# Side-chain changes in a minibinder against a bacterial ABC-type quaternary amine transporter

The target is a bacterial ABC-type quaternary amine transporter.

Target sequence: MFLEVNQLNKFYGSNQVLHDIHFGVEEGKLLCLLGPSGCGKTTILNAIGGFLTDYTGDIIIDGQNISSLPPESRPVSTVFQSYGLFPHLTVLNNVAYGLKFQGYSKEERIQKAEAMLEIVGLYNHRHKHIHQLSGGQQQRVALARSLVVEPKVLLLDEPLSNLDAKMRSNLRLEIKSIQQRLNITTILVTHDQQEAFEMADQIVLLNQGRIVQTGDPREIYDQPANDFVANFVGEMNKIDHHFIRPERLEITDQGVPMTIDQIIFQGETLKIYASNQTYQNVEITVLNQKMYQVGQKIYVQGFEELIEIKS

Starting minibinder sequence: MFTEEDAETFLAALRRGFREAKKTGEPISEAFLKMVATNPRQYFLFFKMLESNPDLQRRFREIAQ

Predicted complex (target, then binder):
């Protein structure tokens, strides 16, 4: 693994906030730390960045144990939305700024910054100032500035949280494309499951300072390790010690007879709640292609796909 | 290599970040840590200059209010 976090434990007084955290990131891959607010994501990020004290464990990047290095000596760059942009400098000079401290000539710094601005799609905006940019464009400047200094690891902490839903969707695809093009090893911290599913090569799902599951997006969604994971990443029907996703159930001409209790219109889909003598409050997601009525008798297929949840 | 002009650049960025934090209700201390974390090497140099410059210290405190 290019990045390794080994046996990371952290206490605040007698309160343990990180419990034996262990994960790795392959070179050029994106790992997502996913979980609810307060689950330990930021504490882990601060440990990697060198801003956490009084913890145990090791952090290794490219075979080097960085655990004793101060923040300024770590081979990482962190992006927090557009924090730290210089409002009186142009876009070009914002991106080039850090190169001044790496021994590059003025000409070299400008050349490198212009190349990075091409990569993030802002070359034509290079002479503008920050206030002339949209929030999404400012985010791209922050990303370019962090990348131009060629860190070994890129840390993204809730990078899209201040943007509207449409802008977030577009920027997610762009960030992933840039990350792949540059083959930059990346950790993304988010509470948004859609960001994790769209961007991550691997997900580490945290709860209450503990890793509850590690896997790729499909494994997390299709084979949740417990009830917490199953409920965190989508809707589910829980039947005793098993579950099935609402979209895996089908209304057909054959199957388990049920009665519709409620219909919720969602646009391209309908959320249908049904029951019979055996099953109560069964949620079924169907395409908005057919009219249904409350009280209608239907046949449901898919219960053979029930997956056991061990606890 | 870190100059007084660089220090002015950093004060401007801090003022912007603190203003944004106040608008969203984020604690100034958390916003400050985030800004330091985006440029730790350069902020290390900024703090070294701050130690020897009472006028910069005063201006930094004023921005943080």
């Amino acid at each position: 693994m290019f990045l390794e976090v080994n046996q990371l434990n952290k206490f605040y007084g007698s309160n343990q906030v990180l419990h034996d955290i262990h994960f790795g990131v392959e070179e050029g891959k994106l790992l997502c730390l996913l979980g609810p607010s307060g689950c330990g994501k930021t504490t882990i990020l601060n440990a990697i960045g060198g801003f956490l004290t009084d913890y145990t464990g090791d952090i290794i990047i490219d075979g080097q144990n960085i655990s004793s290095l101060p923040p300024e000596s770590r081979p990482v760059s962190t992006v927090f939305q557009s924090y730290g942009l210089f409002p009186h400098l142009t876009v070009l000079n914002n991106v080039a700024y850090g190169l001044k401290f790496q021994g590059y000539s003025k000409e070299e710094r400008i050349q490198k910054a212009e190349a990075m601005l091409e990569i993030v799609g802002l070359y034509n905006h290079r002479h503008k100032h920050i206030h002339q940019l949209s929030g999404g464009q400012q985010q791209r400047v922050a990303l370019a500035r962090s990348l131009v200094v060629e860190p070994k690891v890129l840390l993204l902490d809730e990078p899209l949280s201040n943007l509207d839903a449409k802008m977030r969707s577009n920027l997610r695809l762009e960030i992933k494309s840039i990350q792949q093009r540059l083959n930059i090893t990346t950790i993304l911290v988010t509470h948004d499951q859609q960001e994790a599913f769209e961007m991550a090569d691997q997900i580490v799902l945290l709860n209450q300072g503990r890793i509850v599951q590690t896997g790729d997006p499909r494994e997390i969604y299709d084979q949740p390790a417990n009830d917490f994971v199953a409920n965190f990443v989508g809707e589910m029907n829980k039947i005793d010690h098993h579950f099935i996703r609402p979209e895996r159930l089908e209304i057909t001409d054959q199957g388990v007879p049920m009665t519709i209790d409620q219909i919720i219109f969602q646009g391209e889909t309908l959320k249908i709640y049904a029951s019979n003598q055996t099953y109560q409050n069964v949620e079924i997601t169907v395409l908005n292609q057919k009219m249904y009525q409350v009280g209608q008798k239907i046949y449901v297929q898919g219960f053979e796909e029930l997956i056991e949840i061990k606890s | 290599m870190f100059t007084e002009e660089d220090a002015e650049t950093f004060l401007a960025a801090l003022r912007r970040g603190f203003r944004e934090a106040k608008k969203t209700g984020e604690p100034i201390s958390e916003a400050f840590l985030k800004m330091v974390a985006t440029n730790p090497r350069q902020y290390f140099l900024f703090f070294k200059m701050l130690e020897s410059n009472p006028d910069l210290q005063r201006r930094f405190r004023e921005i943080a209010q």

All structures and outcomes described here are computational predictions, and none has been checked by experiment.

## 1. K34D

The K34D mutant ranks far worse than the starting design. Lys34, in the binder's second helix, lies against the target's Phe80 and Tyr83, whereas the aspartate mutant cannot be placed reliably on the target. A short, negatively charged side chain is probably a poor substitute for lysine's long hydrocarbon stem beside these aromatic rings.

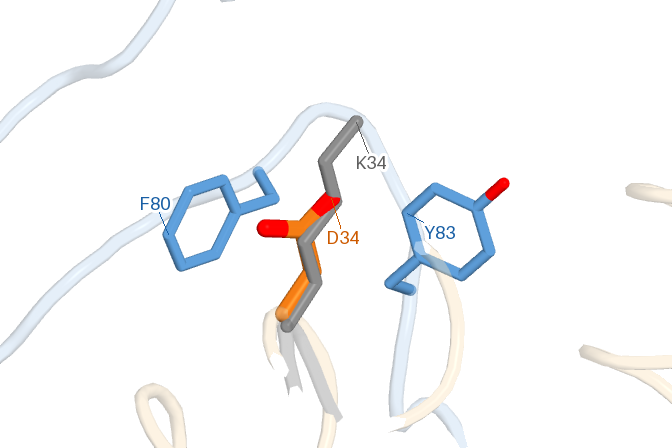
K34D near target Phe80 and Tyr83, with the mutant laid onto the earlier pose (old side chain gray, new one orange, target residues blue). Throughout, dashed lines are the polar contacts of just the one model drawn; only those that persist from model to model count as bonds in the text.

## 2. R41K

With R41K, the modelled interaction gets much weaker. Arg41, in the binder's third helix, only grazes the target's Glu72, Phe101 and Gln102, yet lysine leaves the binding mode uncertain. The positive charge is preserved, and such marginal contacts do not explain the loss.

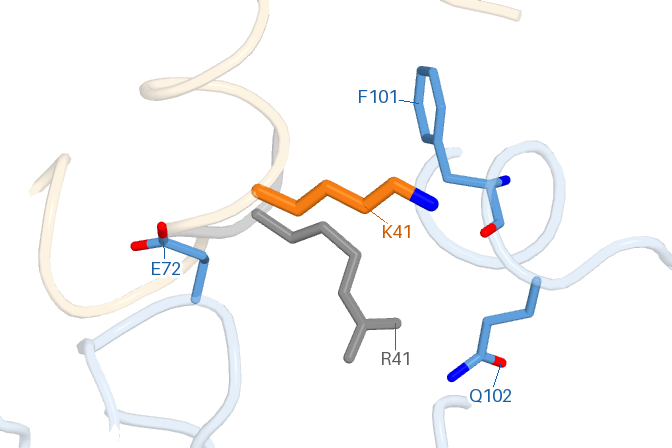
R41K near target Glu72, Phe101 and Gln102, with the mutant laid onto the earlier pose.

## 3. T9S

T9S is predicted to bind far more weakly. In the binder's first helix, Thr9 nestles among the target's Phe86, His88 and Tyr97 and hydrogen-bonds to His88. Serine retains the hydroxyl but yields no dependable complex, suggesting that threonine's methyl group helps to fill this aromatic patch.

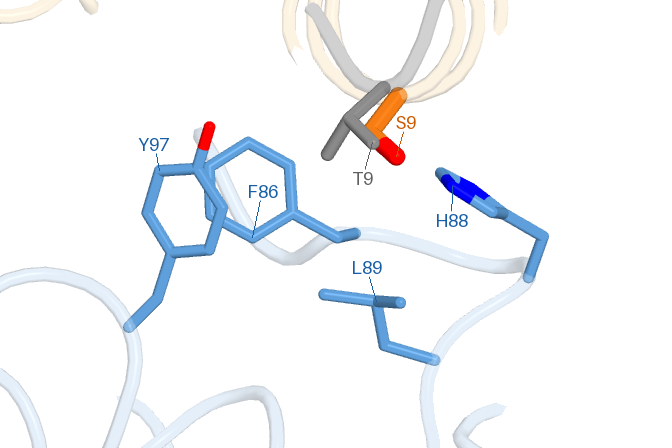
T9S near target Phe86, His88, Leu89 and Tyr97, with the mutant laid onto the earlier pose.

## 4. T38N

The change T38N ranks far worse. Thr38, in the binder's second helix, rests on the target's Phe80, while the asparagine mutant has no well-defined placement. Threonine's compact, partly nonpolar shape may suit this ring better than a polar amide does.

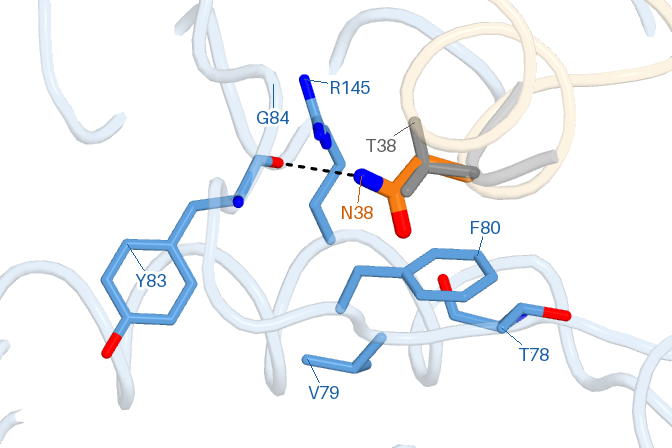
T38N among target residues including Phe80, Tyr83 and Arg145.

## 5. A21D

Predicted binding is much weaker for A21D. Ala21, in the binder's first helix, just brushes the target's Tyr83, and with aspartate the pose becomes unreliable. The charge might disturb the helix or its surroundings, but this faint contact offers little explanation.

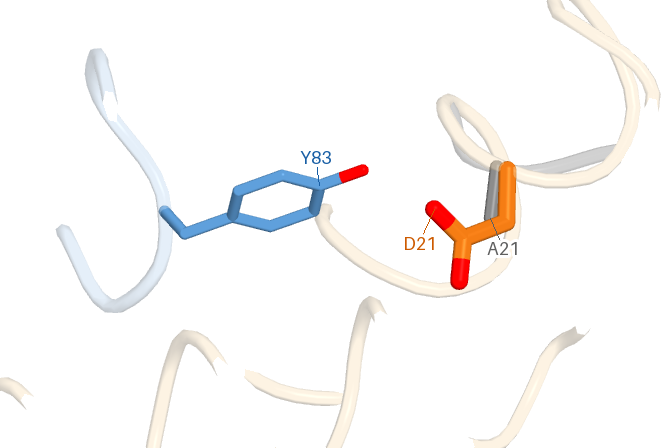
A21D near target Tyr83, with the mutant laid onto the earlier pose.

## 6. A37I

The A37I mutant is predicted to bind far worse. Ala37, in the binder's second helix, fits against the target's Phe51 and Phe80, but isoleucine gives no trustworthy arrangement of the two chains. Although the site is hydrophobic, it probably lacks room for a branched side chain. The starting design remains the best design so far.

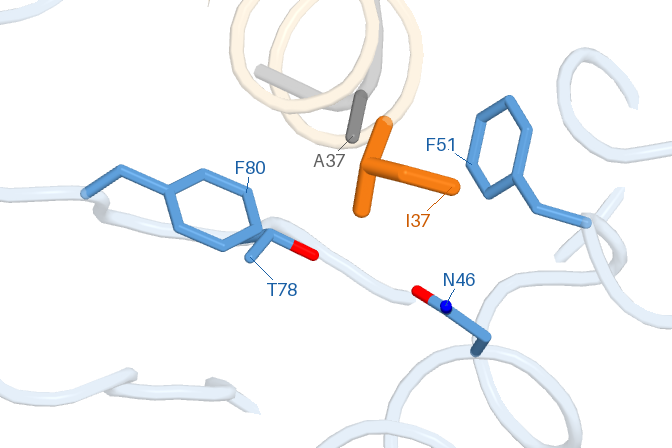
A37I near target Asn46, Phe51, Thr78 and Phe80, with the mutant laid onto the earlier pose.

## 7. R16Y

R16Y is predicted to bind far more tightly and becomes the best design so far. Arg16, in the binder's first helix, touches the target's Pro87 and hydrogen-bonds to Gln138 and to Ser82, including its backbone. Tyrosine keeps only the Pro87 contact, and the binder's Ala12 loses its own contact with that proline.

Aromatic rings often sit well against proline, and tyrosine avoids the cost of partly burying a charge. These effects could outweigh the lost hydrogen bonds, although the contacts alone do not account for so large a gain.

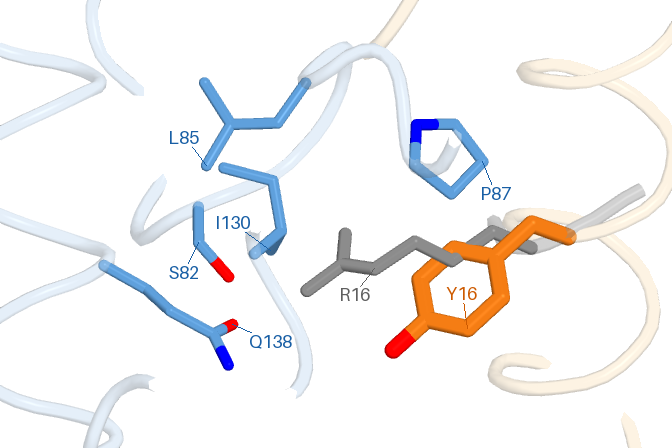
R16Y among target residues including Ser82, Pro87 and Gln138.

## 8. N39Q

Adding N39Q makes the modelled interaction stronger, and the change is carried forward with R16Y. Asn39, in the loop between the binder's second and third helices, scarcely reaches the target's Gly84 and Arg145. Glutamine hydrogen-bonds to the Gly84 backbone and lies against Phe86 and Arg145, so its extra methylene apparently supplies the necessary reach. Nearby, binder Thr38 gains contact with target Tyr83, while binder Gln42 loses contact with target Tyr97.

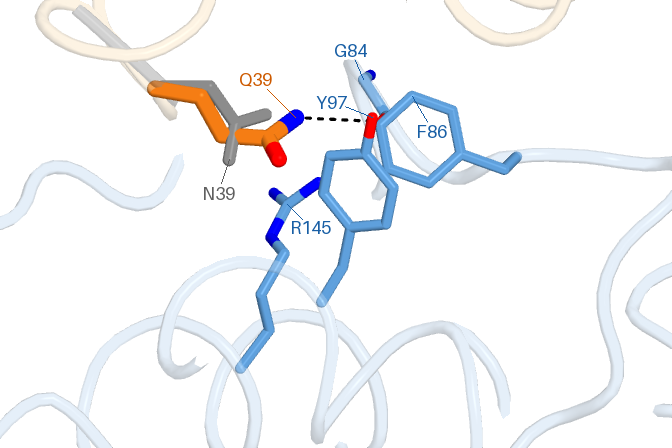
N39Q with target Gly84, Phe86, Tyr97 and Arg145.

## 9. A13L

A13L ranks worse than the best design so far and is dropped. Ala13, in the binder's first helix, sits on the target's Phe86. Leucine keeps this contact and extends to Gly84, but the binder's Met35 no longer meets the target's Tyr83. The added bulk may disrupt the neighbouring fit more than it improves the local one.

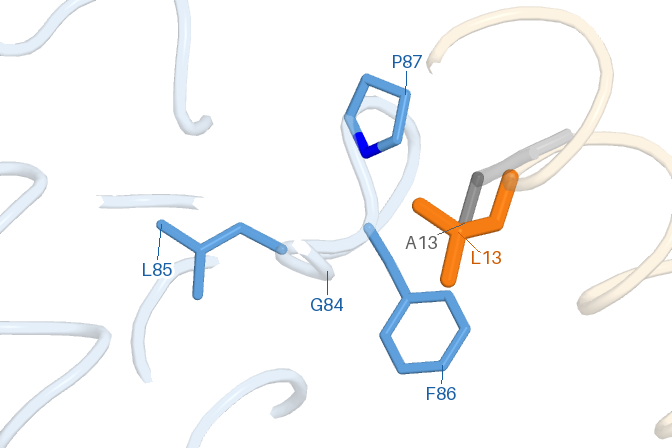
A13L with target Gly84, Leu85, Phe86 and Pro87.

## 10. F2Y and A12K

Together, F2Y and A12K are predicted to bind much more weakly, and neither is kept. In the binder's N-terminal loop, tyrosine touches the target's Phe101 just as Phe2 does. In the first helix, lysine likewise preserves Ala12's contact with the target's His88. The contacts therefore leave the loss unexplained, and it cannot be assigned to either the added hydroxyl or the added charge.

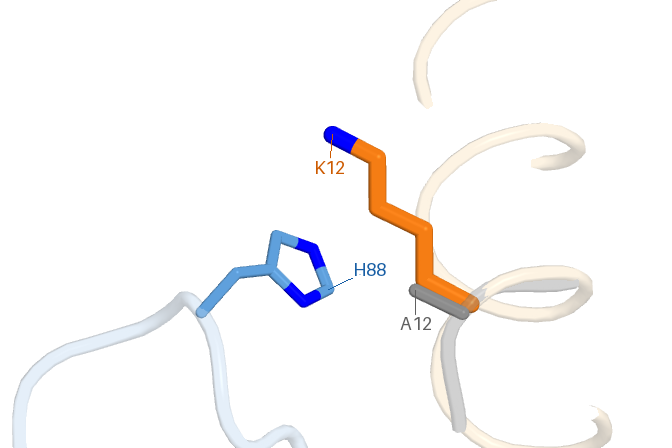
A12K beside target His88.

## 11. F2D

The single change F2D ranks far worse and is discarded. The binder's Phe2 leans on the target's Phe101, whereas aspartate has no persistent partner. Binder Glu26 also stops lying against target Tyr83, although binder Gln42 regains target Tyr97. Losing the nonpolar contact between the phenylalanine rings is a plausible cause.

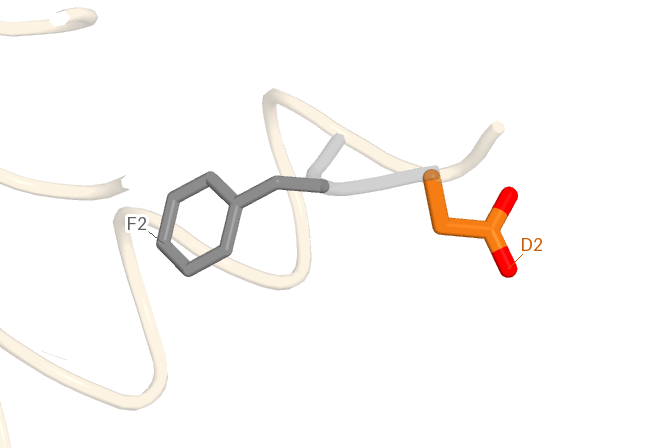
F2D, with the old binder laid onto the new pose and no target residue close enough to be drawn.

## 12. K34S

The modelled interaction weakens greatly with K34S, so the binder keeps Lys34. Serine still reaches the target's Phe80 but not Tyr83. Binder Thr38 also loses Tyr83, and binder Gln39 loses its hydrogen bond to the target's Gly84 backbone. Since both aspartate and neutral serine fare badly, the position seems to need lysine's length, and perhaps its positive charge.

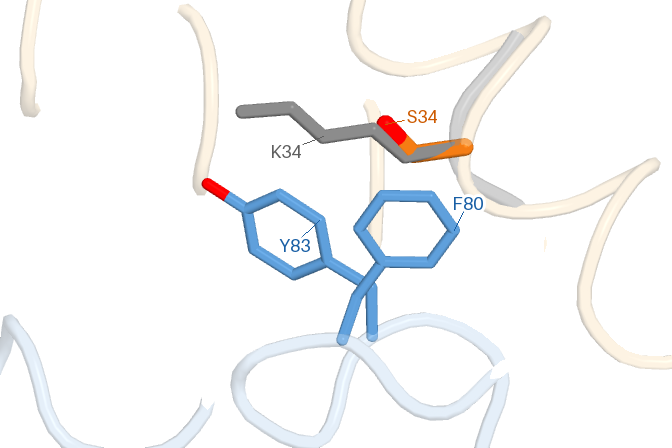
K34S with target Phe80 and Tyr83.

## 13. F2E and F10M

The mutant combining F2E and F10M is predicted to bind far worse and is set aside. Glutamate at binder position 2 gives up the target's Phe101. In the first helix, Phe10 spans the target's Phe86 and Tyr97, while methionine retains only Phe86. Binder Glu26 and Thr38 no longer rest against target Tyr83, though binder Gln42 meets Tyr97. The acidic residue alone could be responsible, as F2D suggests, so methionine's effect remains unresolved.

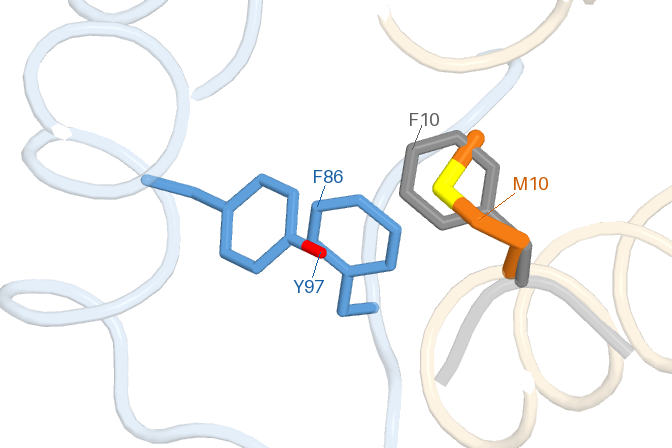
F10M with target Phe86 and Tyr97.

## 14. F44V

F44V ranks about the same as the best design so far and is not adopted. Phenylalanine and valine both touch the target's Glu72 from the binder's third helix. A large aromatic ring appears to offer no particular advantage beside this acidic residue.

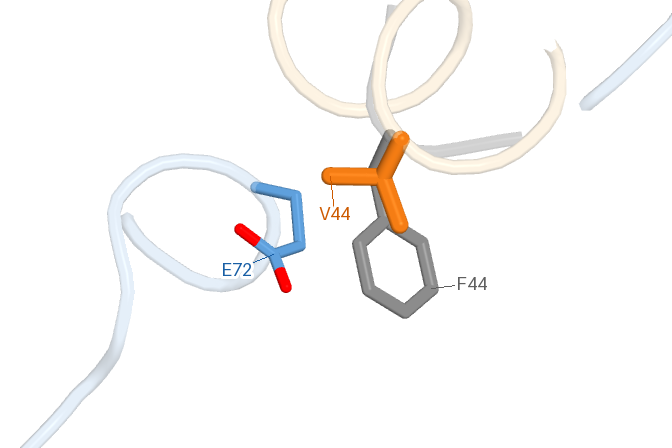
F44V beside target Glu72.

## 15. A31F and T38M

Predicted binding gets weaker with A31F and T38M, both in the binder's second helix, and the pair is dropped. Ala31 skims the target's Tyr83, but phenylalanine finds no lasting contact. Methionine keeps Thr38's contact with Tyr83 and adds the target's Phe80, while binder Pro40 gains target Phe51.

However, binder Glu26 and Lys34 both lose Tyr83, including the Glu26 hydrogen bond. Extra bulk may unsettle the arrangement around this tyrosine, though neither change can be singled out.

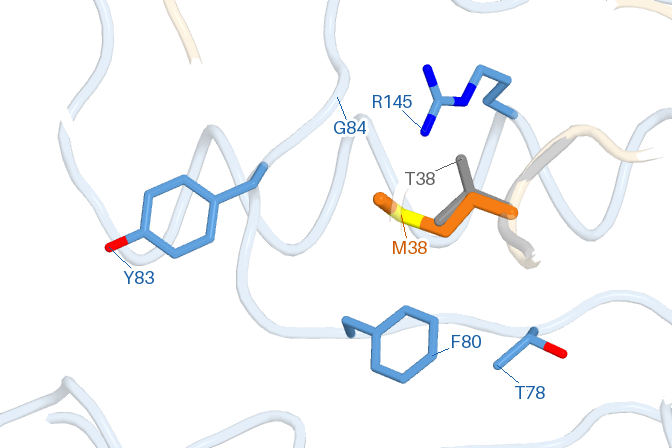
T38M among target residues including Phe80, Tyr83 and Gly84.

## 16. F10H and A12I

The combination of F10H and A12I is predicted to bind better and becomes the best design so far. In the binder's first helix, histidine preserves Phe10's contacts with the target's Phe86 and Tyr97 and adds a hydrogen bond to Tyr97. Isoleucine covers the target's Pro87 as well as His88, where Ala12 reaches only the latter. Binder Asp6 and Gln42 come to rest against Tyr97, while binder Thr9 loses that contact.

A ring capable of hydrogen bonding and a larger hydrophobic side chain both plausibly suit this surface, but their contributions cannot be separated.

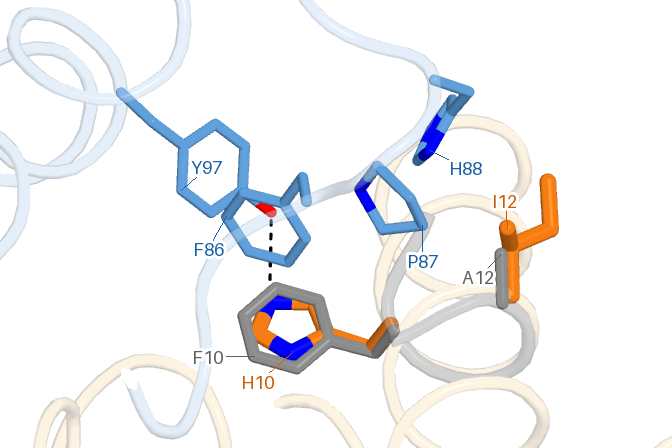
F10H and A12I with target Phe86, Pro87, His88 and Tyr97.

## 17. E20Q

E20Q leaves predicted binding essentially unchanged and is not retained. Neither glutamate nor glutamine at this position in the binder's first helix maintains contact with the target, which is consistent with the charge mattering little.

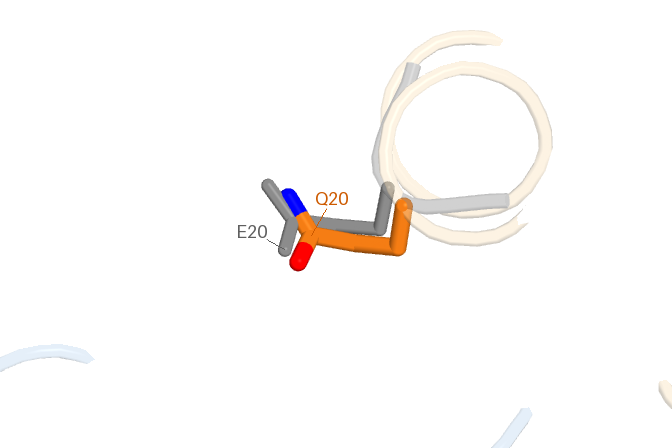
E20Q, with no target residue close enough to be drawn.

## The final design and the target's preferences

The best design overall is mutant 16, carrying F10H, A12I, R16Y and N39Q. It ranks far better than the starting design, and its interface is predicted with confidence.

Final minibinder sequence: MFTEEDAETHLIALRYGFREAKKTGEPISEAFLKMVATQPRQYFLFFKMLESNPDLQRRFREIAQ

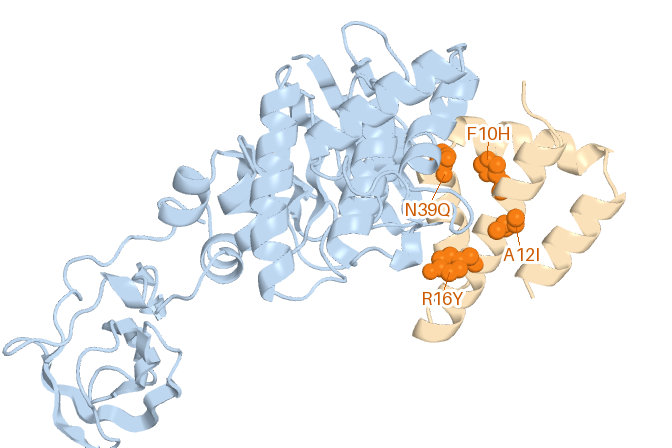
The final complex, with the target in pale blue, the binder in pale orange and side chains that differ from the start as orange spheres.

The predictions favor close packing against the target's largely aromatic surface, supported by well-placed hydrogen bonds. Along the target's Phe86, Pro87, His88 and Tyr97, the binder does best with threonine at position 9, a small alanine at 13, tyrosine at 16, and histidine at 10 paired with isoleucine at 12. Phenylalanine at binder position 2 covers the target's Phe101, and binder Asp6, never varied, forms a salt bridge with target Lys100.

Around the target's Phe51, Phe80 and Tyr83, the predictions favor a long lysine at binder position 34, alanine at 37 and threonine at 38. Glutamine at 39 reaches the target's Gly84 backbone, and arginine at 41, which in the final design hydrogen-bonds to the backbone of target Phe101, is preferred to lysine.

They disfavor aspartate at binder positions 2, 21 and 34, smaller side chains at 9 and 34, added bulk at 13 and 37, and asparagine at 38. Positions 20 and 44 tolerate the changes tried and appear to offer the most freedom.